# A nanobody against a Paraburkholderia plasmid stabilization protein

The starting design was a nanobody that set all three CDR loops against a largely hydrophobic surface of a plasmid stabilization protein from Paraburkholderia. Every structure and binding outcome described here was computed, and none was measured.

Target sequence: MTHRVVILESAEDDIREIRRYVVSQFGQNTWSQTWSTLKQTIRRLADFPDSGGRVDELRELNMIQFRQVISGANRVVYQVADDMVYVHVVCDSRMDLTALLHRRLLRSI

Starting nanobody: QLQLVESGGGLVQAGGSMRLSCAASRNVGFDIMGWHRQAPGKQRELVAKIYFGLTIYADSVKGRFTISRDNTKNTVYLQMNSLKVEDTAVYYCAALLRVTGKSYWGQGTQVTVSS

Numbering is sequential along each chain and follows no antibody scheme. In CDR1, Phe30 lay against the target's Met63, Gln65, Phe66, Gln79 and His88. CDR2 reached from that patch to the helix bearing the target's Leu101 and Leu105, while its Lys49 hydrogen-bonded to the target's C-terminal backbone. In CDR3, Arg98 and Val99 met the target's Glu9 and Leu8, respectively.

## The target's Phe66 patch and N-terminal segment

The first candidate had asparagine in place of Phe30 and tryptophan in place of Ile50, which produced looser predicted binding than the start. It could not be placed reliably on the target. Phe30 had covered a broad patch, whereas Ile50 had only grazed the target's Leu105. Either lost packing or added bulk could have been responsible.

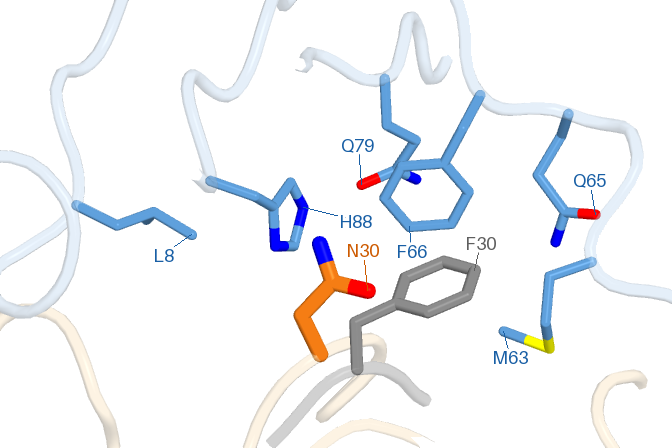
Asparagine (orange) in place of Phe30 (gray), laid onto the earlier pose, with target residues including Met63, Phe66 and His88 in blue. These views use one predicted model apiece and draw its polar contacts as dashes; the description keeps to bonds found in a majority of the models.

What leucine in place of Arg98 did to predicted binding was strengthen it. Arginine had formed a salt bridge and a backbone hydrogen bond with the target's Glu9, and leucine instead packed against the neighboring Leu8. Exposed salt bridges compete with water, so covering a hydrophobic side chain may have been worth more. The change was kept.

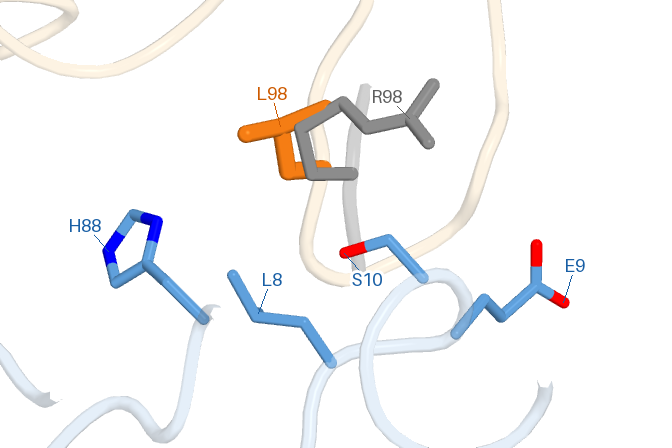
Leucine in place of Arg98, beside the target's Leu8 and Glu9.

The binder bearing methionine in place of Gly101 was predicted to engage the target about as tightly as the best design so far. Methionine rested on the target's Glu9, which glycine had hardly reached, but the binder's Leu98 left target Leu8 and its Lys49 lost a hydrogen bond to the backbone of target Leu106. Gains and losses perhaps cancelled, and glycine stayed.

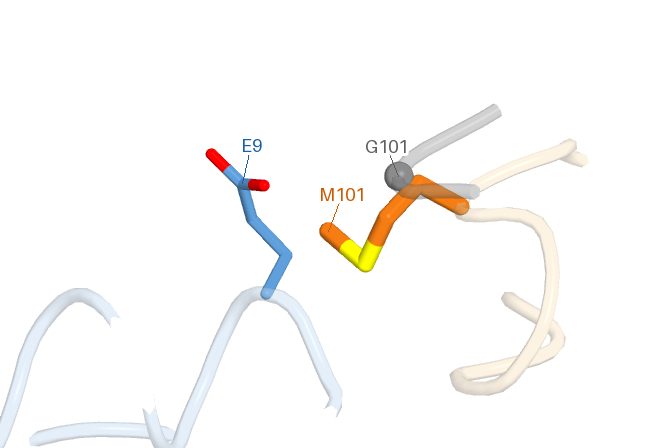
Methionine in place of Gly101, beside the target's Glu9.

For threonine in place of Leu98 with tryptophan in place of Val99, predicted binding was sharply down. Both original residues had packed against the target's Leu8, and the candidate had no dependable pose. Disruption of that aliphatic cluster was a plausible cause, though neither change could be singled out.

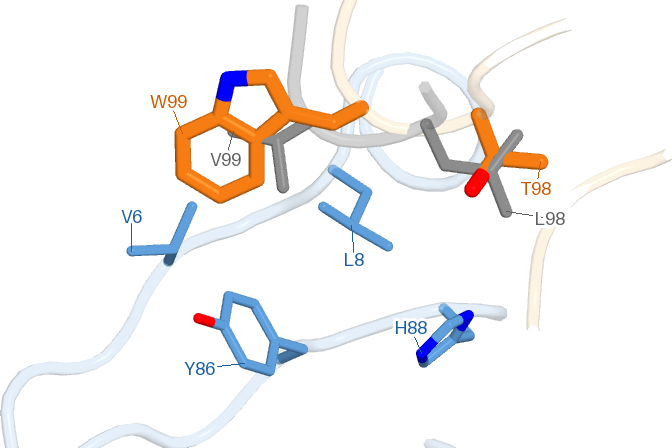
Threonine in place of Leu98 and tryptophan in place of Val99, near the target's Val6, Leu8 and Tyr86.

Isoleucine in place of Tyr51 with lysine in place of Thr100 produced much looser predicted binding than the best design so far. Tyr51 had leaned on the target's Leu105, while Thr100 had only brushed its Glu9. Losing the aromatic ring may have mattered, but the new pose was too uncertain to interpret.

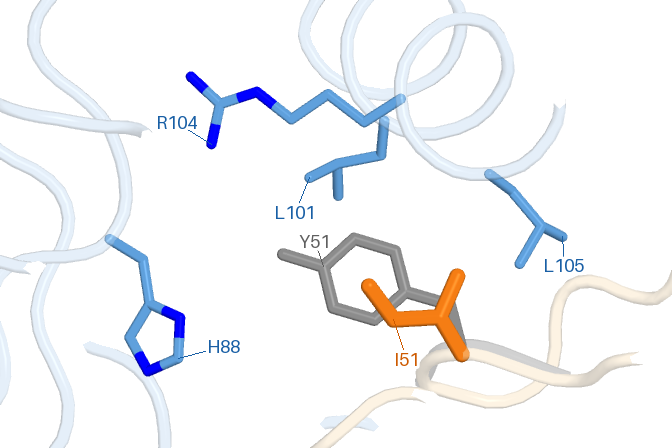
Isoleucine in place of Tyr51, near the target's His88, Leu101 and Leu105.

Leucine in place of Phe30 strengthened predicted binding greatly. In the best design so far, phenylalanine had lain against the target's polar Gln65 and Gln79. Leucine instead met the target's Leu8 and Tyr86, probably better partners for a hydrophobic side chain, and the binder's Tyr51 gained packing on target His88. Leu30 was carried forward with Leu98.

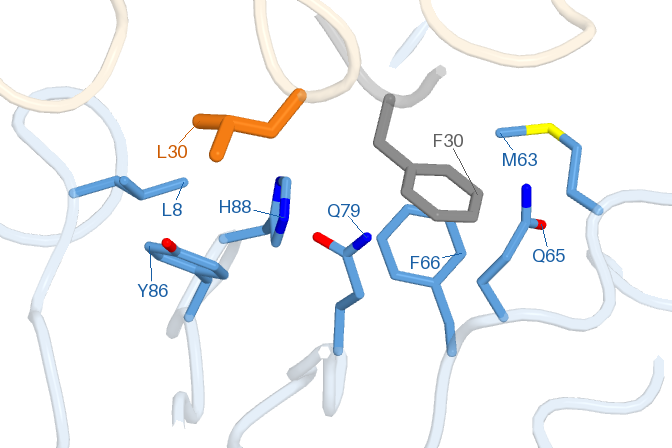
Leucine in place of Phe30, among the target's Leu8, Gln65, Gln79 and Tyr86.

## The CDR3 tip and the CDR2 turn

The binder bearing serine in place of Val99 and asparagine in place of Gly101 was predicted to engage the target less tightly than the best design so far. Asparagine packed on the target's Glu9 and hydrogen-bonded to its Asp13, but serine gave up most of valine's contact with target Leu8. The binder's Leu30 also left target Leu8 and Tyr86. The new polar contacts apparently did not repay the lost packing.

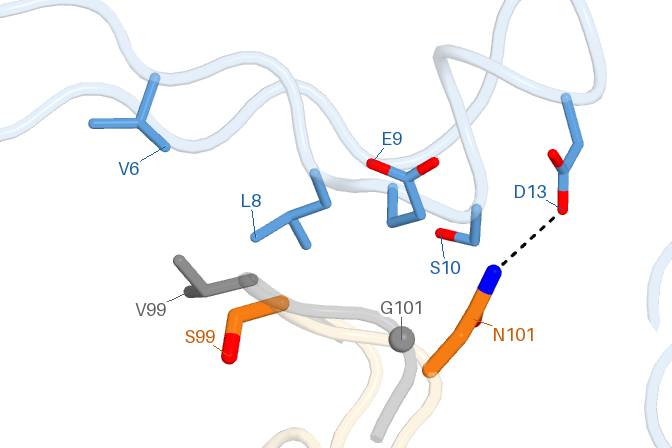
Serine in place of Val99 and asparagine in place of Gly101, near the target's Leu8, Glu9 and Asp13.

For methionine in place of Gly53, computed binding fell steeply. Glycine had skimmed the target's Met63. Methionine reached target Asn62, while the binder's Leu30 lost contact with target Leu8. A side chain here may have distorted the turn or shifted the binder.

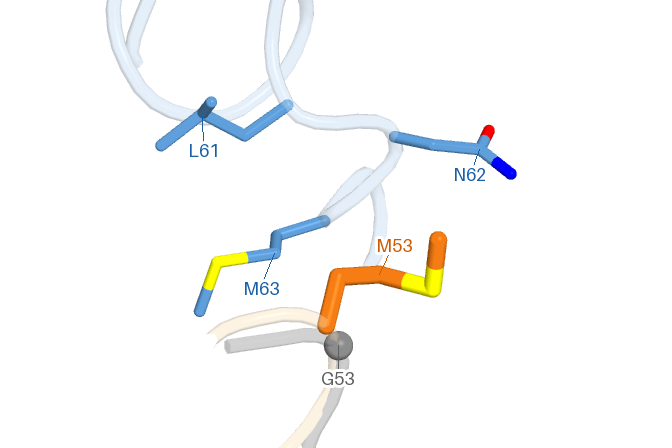
Methionine in place of Gly53, beside the target's Leu61, Asn62 and Met63.

Tyrosine in place of Gly53 with tryptophan in place of Ala95 produced looser predicted binding. Tyrosine packed against the target's Leu58, Leu61, Met63 and Thr98, hydrogen-bonding to the last, while tryptophan found no lasting partner. Again the binder's Leu30 parted from target Leu8, a loss that may have outweighed the added contacts.

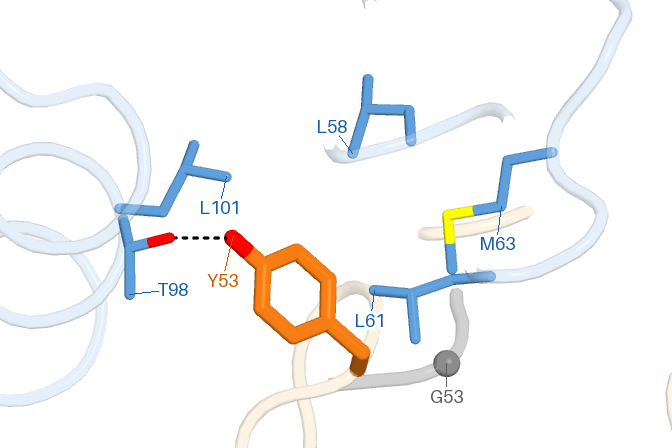
Tyrosine in place of Gly53, among the target's Leu58, Leu61, Met63 and Thr98.

What phenylalanine in place of Val99 did to predicted binding was weaken it greatly. The ring kept valine's contact with the target's Leu8 and also reached its Val6, but the binder's Leu30 no longer touched that leucine. The larger residue may have crowded out a useful neighbor.

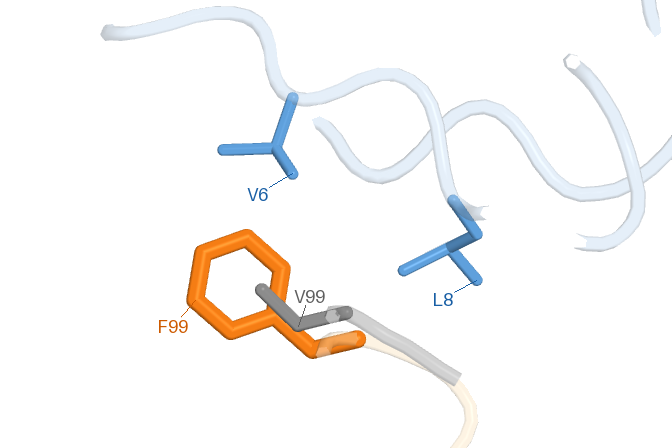
Phenylalanine in place of Val99, against the target's Val6 and Leu8.

## The CDR2 core and the contacts around target Leu8

The binder bearing tryptophan in place of Tyr51 and glutamine in place of Phe52 was predicted to engage the target more tightly than the best design so far. Tyrosine had touched the target's Leu105 and hydrogen-bonded to its His88, whereas tryptophan spanned target Met63, Phe66, His88 and Leu101. Glutamine retained phenylalanine's packing on target Met63 and Phe66 and added a hydrogen bond to Gln65. The pair seemed to match a broad ring to the hydrophobic patch and an amide to its polar edge. Both changes were kept.

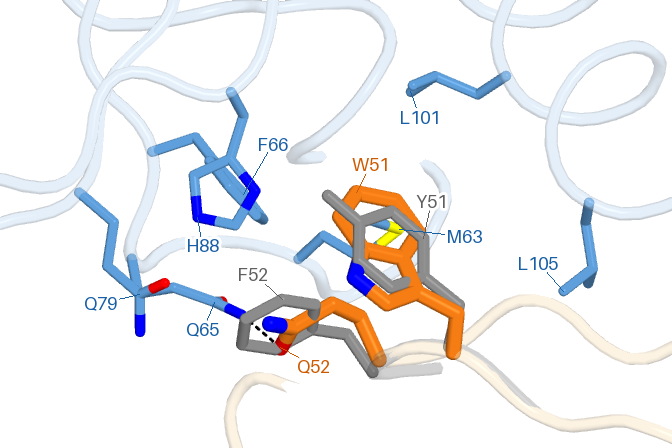
Tryptophan in place of Tyr51 and glutamine in place of Phe52, with the target's Met63, Gln65, Phe66 and His88.

For isoleucine in place of Leu98, predicted binding was down. Leucine had packed on the target's Leu8 and, in this design, made a backbone hydrogen bond with its Glu9. Isoleucine lost the bond and only grazed target Leu8 and His88, suggesting that branching close to the backbone fitted poorly.

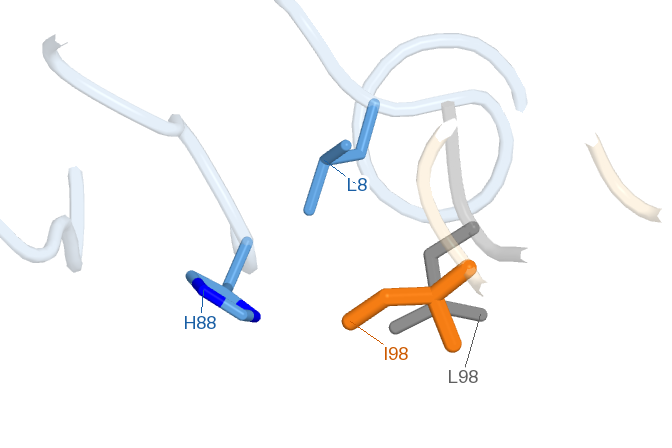
Isoleucine in place of Leu98, near the target's Leu8 and His88.

Proline in place of Val99 produced much looser modelled binding. It touched the target's Tyr86 instead of Leu8, and the backbone hydrogen bond between binder Leu98 and target Glu9 disappeared. Proline's constrained backbone probably reshaped the loop.

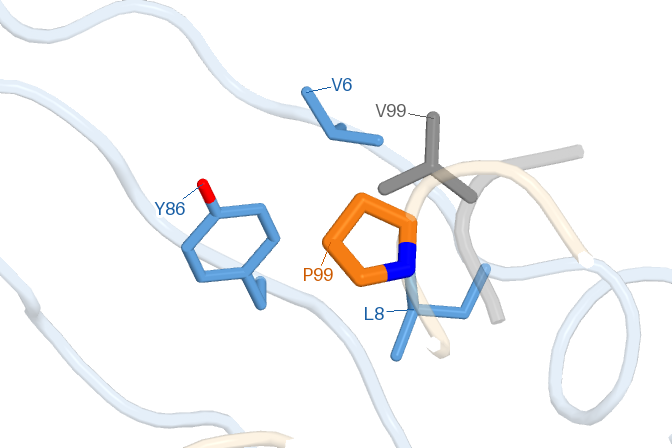
Proline in place of Val99, near the target's Val6, Leu8 and Tyr86.

Threonine in place of Trp51 weakened predicted binding severely. The small polar residue held no consistent contact where tryptophan had bridged the target's Phe66 patch and Leu101, and the binder adopted a different pose. The ring therefore appeared to act as an anchor.

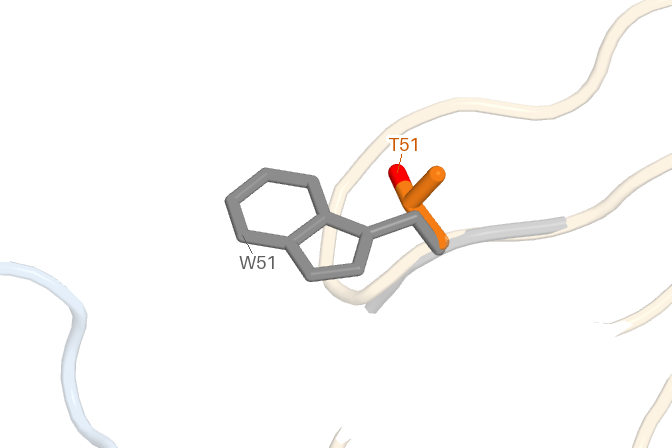
Threonine in place of Trp51, with the old binder laid onto the new pose and no target residue close enough to draw.

## Along the target's C-terminal helix and tail

The binder bearing phenylalanine in place of Ala95 was predicted to engage the target less tightly than the best design so far. Both residues made only glancing contact with the target's Ile109, so the contacts did not explain the decline.

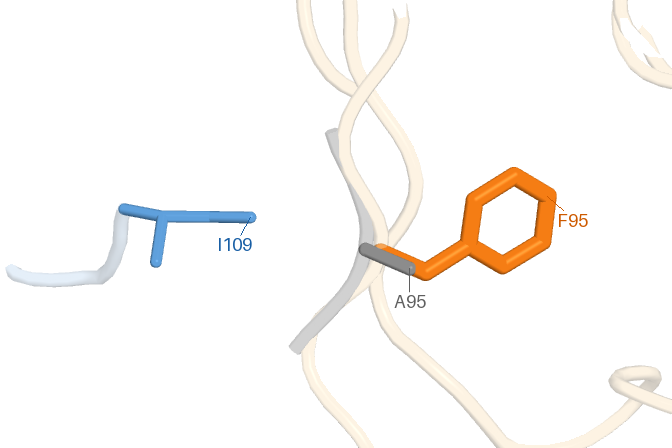
Phenylalanine in place of Ala95, near the target's Ile109.

For phenylalanine in place of Leu54, computed binding was down. The ring kept leucine's contacts with the target's Met63, Leu101 and His102 and extended to its Leu61 and Thr98. The wider footprint brought no benefit, for reasons the contacts left unclear.

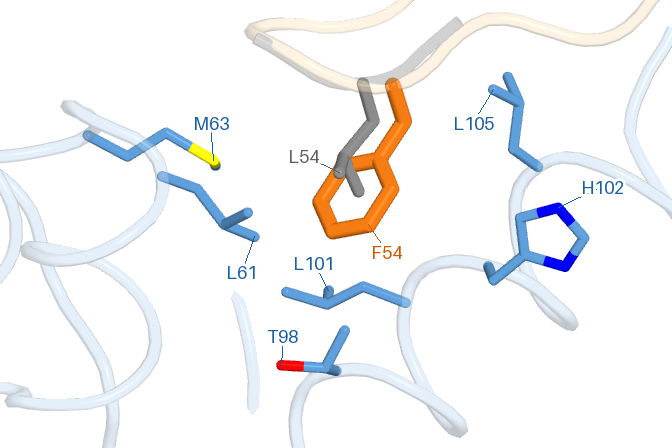
Phenylalanine in place of Leu54, among the target's Leu61, Met63, Thr98, Leu101 and His102.

Phenylalanine in place of Trp51 produced looser predicted binding. It still covered the target's Met63, Phe66 and His88, but met Leu105 instead of Leu101. The binder's Gln52 switched its hydrogen bond from target Gln65 to Gln79, and binder Leu98 lost its backbone bond to target Glu9. The smaller ring may have seated the binder less well.

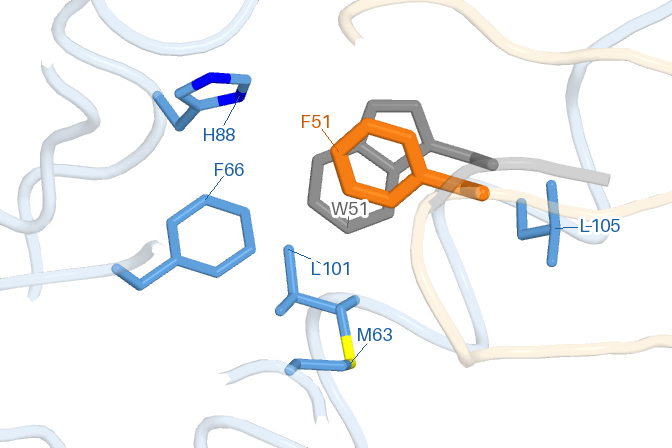
Phenylalanine in place of Trp51, among the target's Met63, Phe66, His88, Leu101 and Leu105.

## The interface as a whole

The best design overall had leucine in place of both Phe30 and Arg98, tryptophan in place of Tyr51 and glutamine in place of Phe52. Its interface was modelled with confidence, and its predicted binding was far stronger than that of the start.

Final nanobody: QLQLVESGGGLVQAGGSMRLSCAASRNVGLDIMGWHRQAPGKQRELVAKIWQGLTIYADSVKGRFTISRDNTKNTVYLQMNSLKVEDTAVYYCAALLLVTGKSYWGQGTQVTVSS

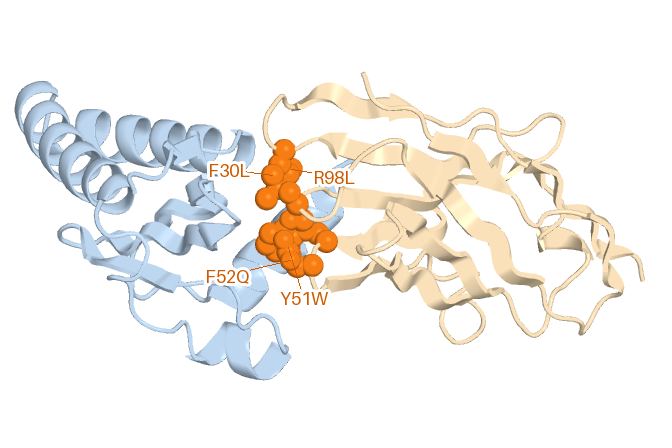
The whole final complex, with the target pale blue, the binder pale orange and the side chains that differ from the start as orange spheres.

The predictions favored a binder that covered two hydrophobic regions. Around the target's Leu8, they preferred aliphatic side chains of moderate size: Leu30, Leu98 and Val99, with the backbone of Leu98 bonded to target Glu9. Over the target's Met63, Phe66, His88 and Leu101, they preferred the large ring of Trp51, paired with a polar Gln52 that reached target Gln65. Along the target's C-terminal helix and tail, the binder retained Leu54, as well as the hydrogen-bonding Lys49 and the aliphatic Ile32, Ile56 and Leu96, although only Leu54 of these was ever varied.

The predictions disfavored smaller residues at binder position 51, isoleucine at 98, an aromatic ring or proline at 99, and added bulk at 53, 54 or 95. Extra contacts at the margins were no guarantee of stronger predicted binding, especially when they came at the cost of packing on the target's Leu8.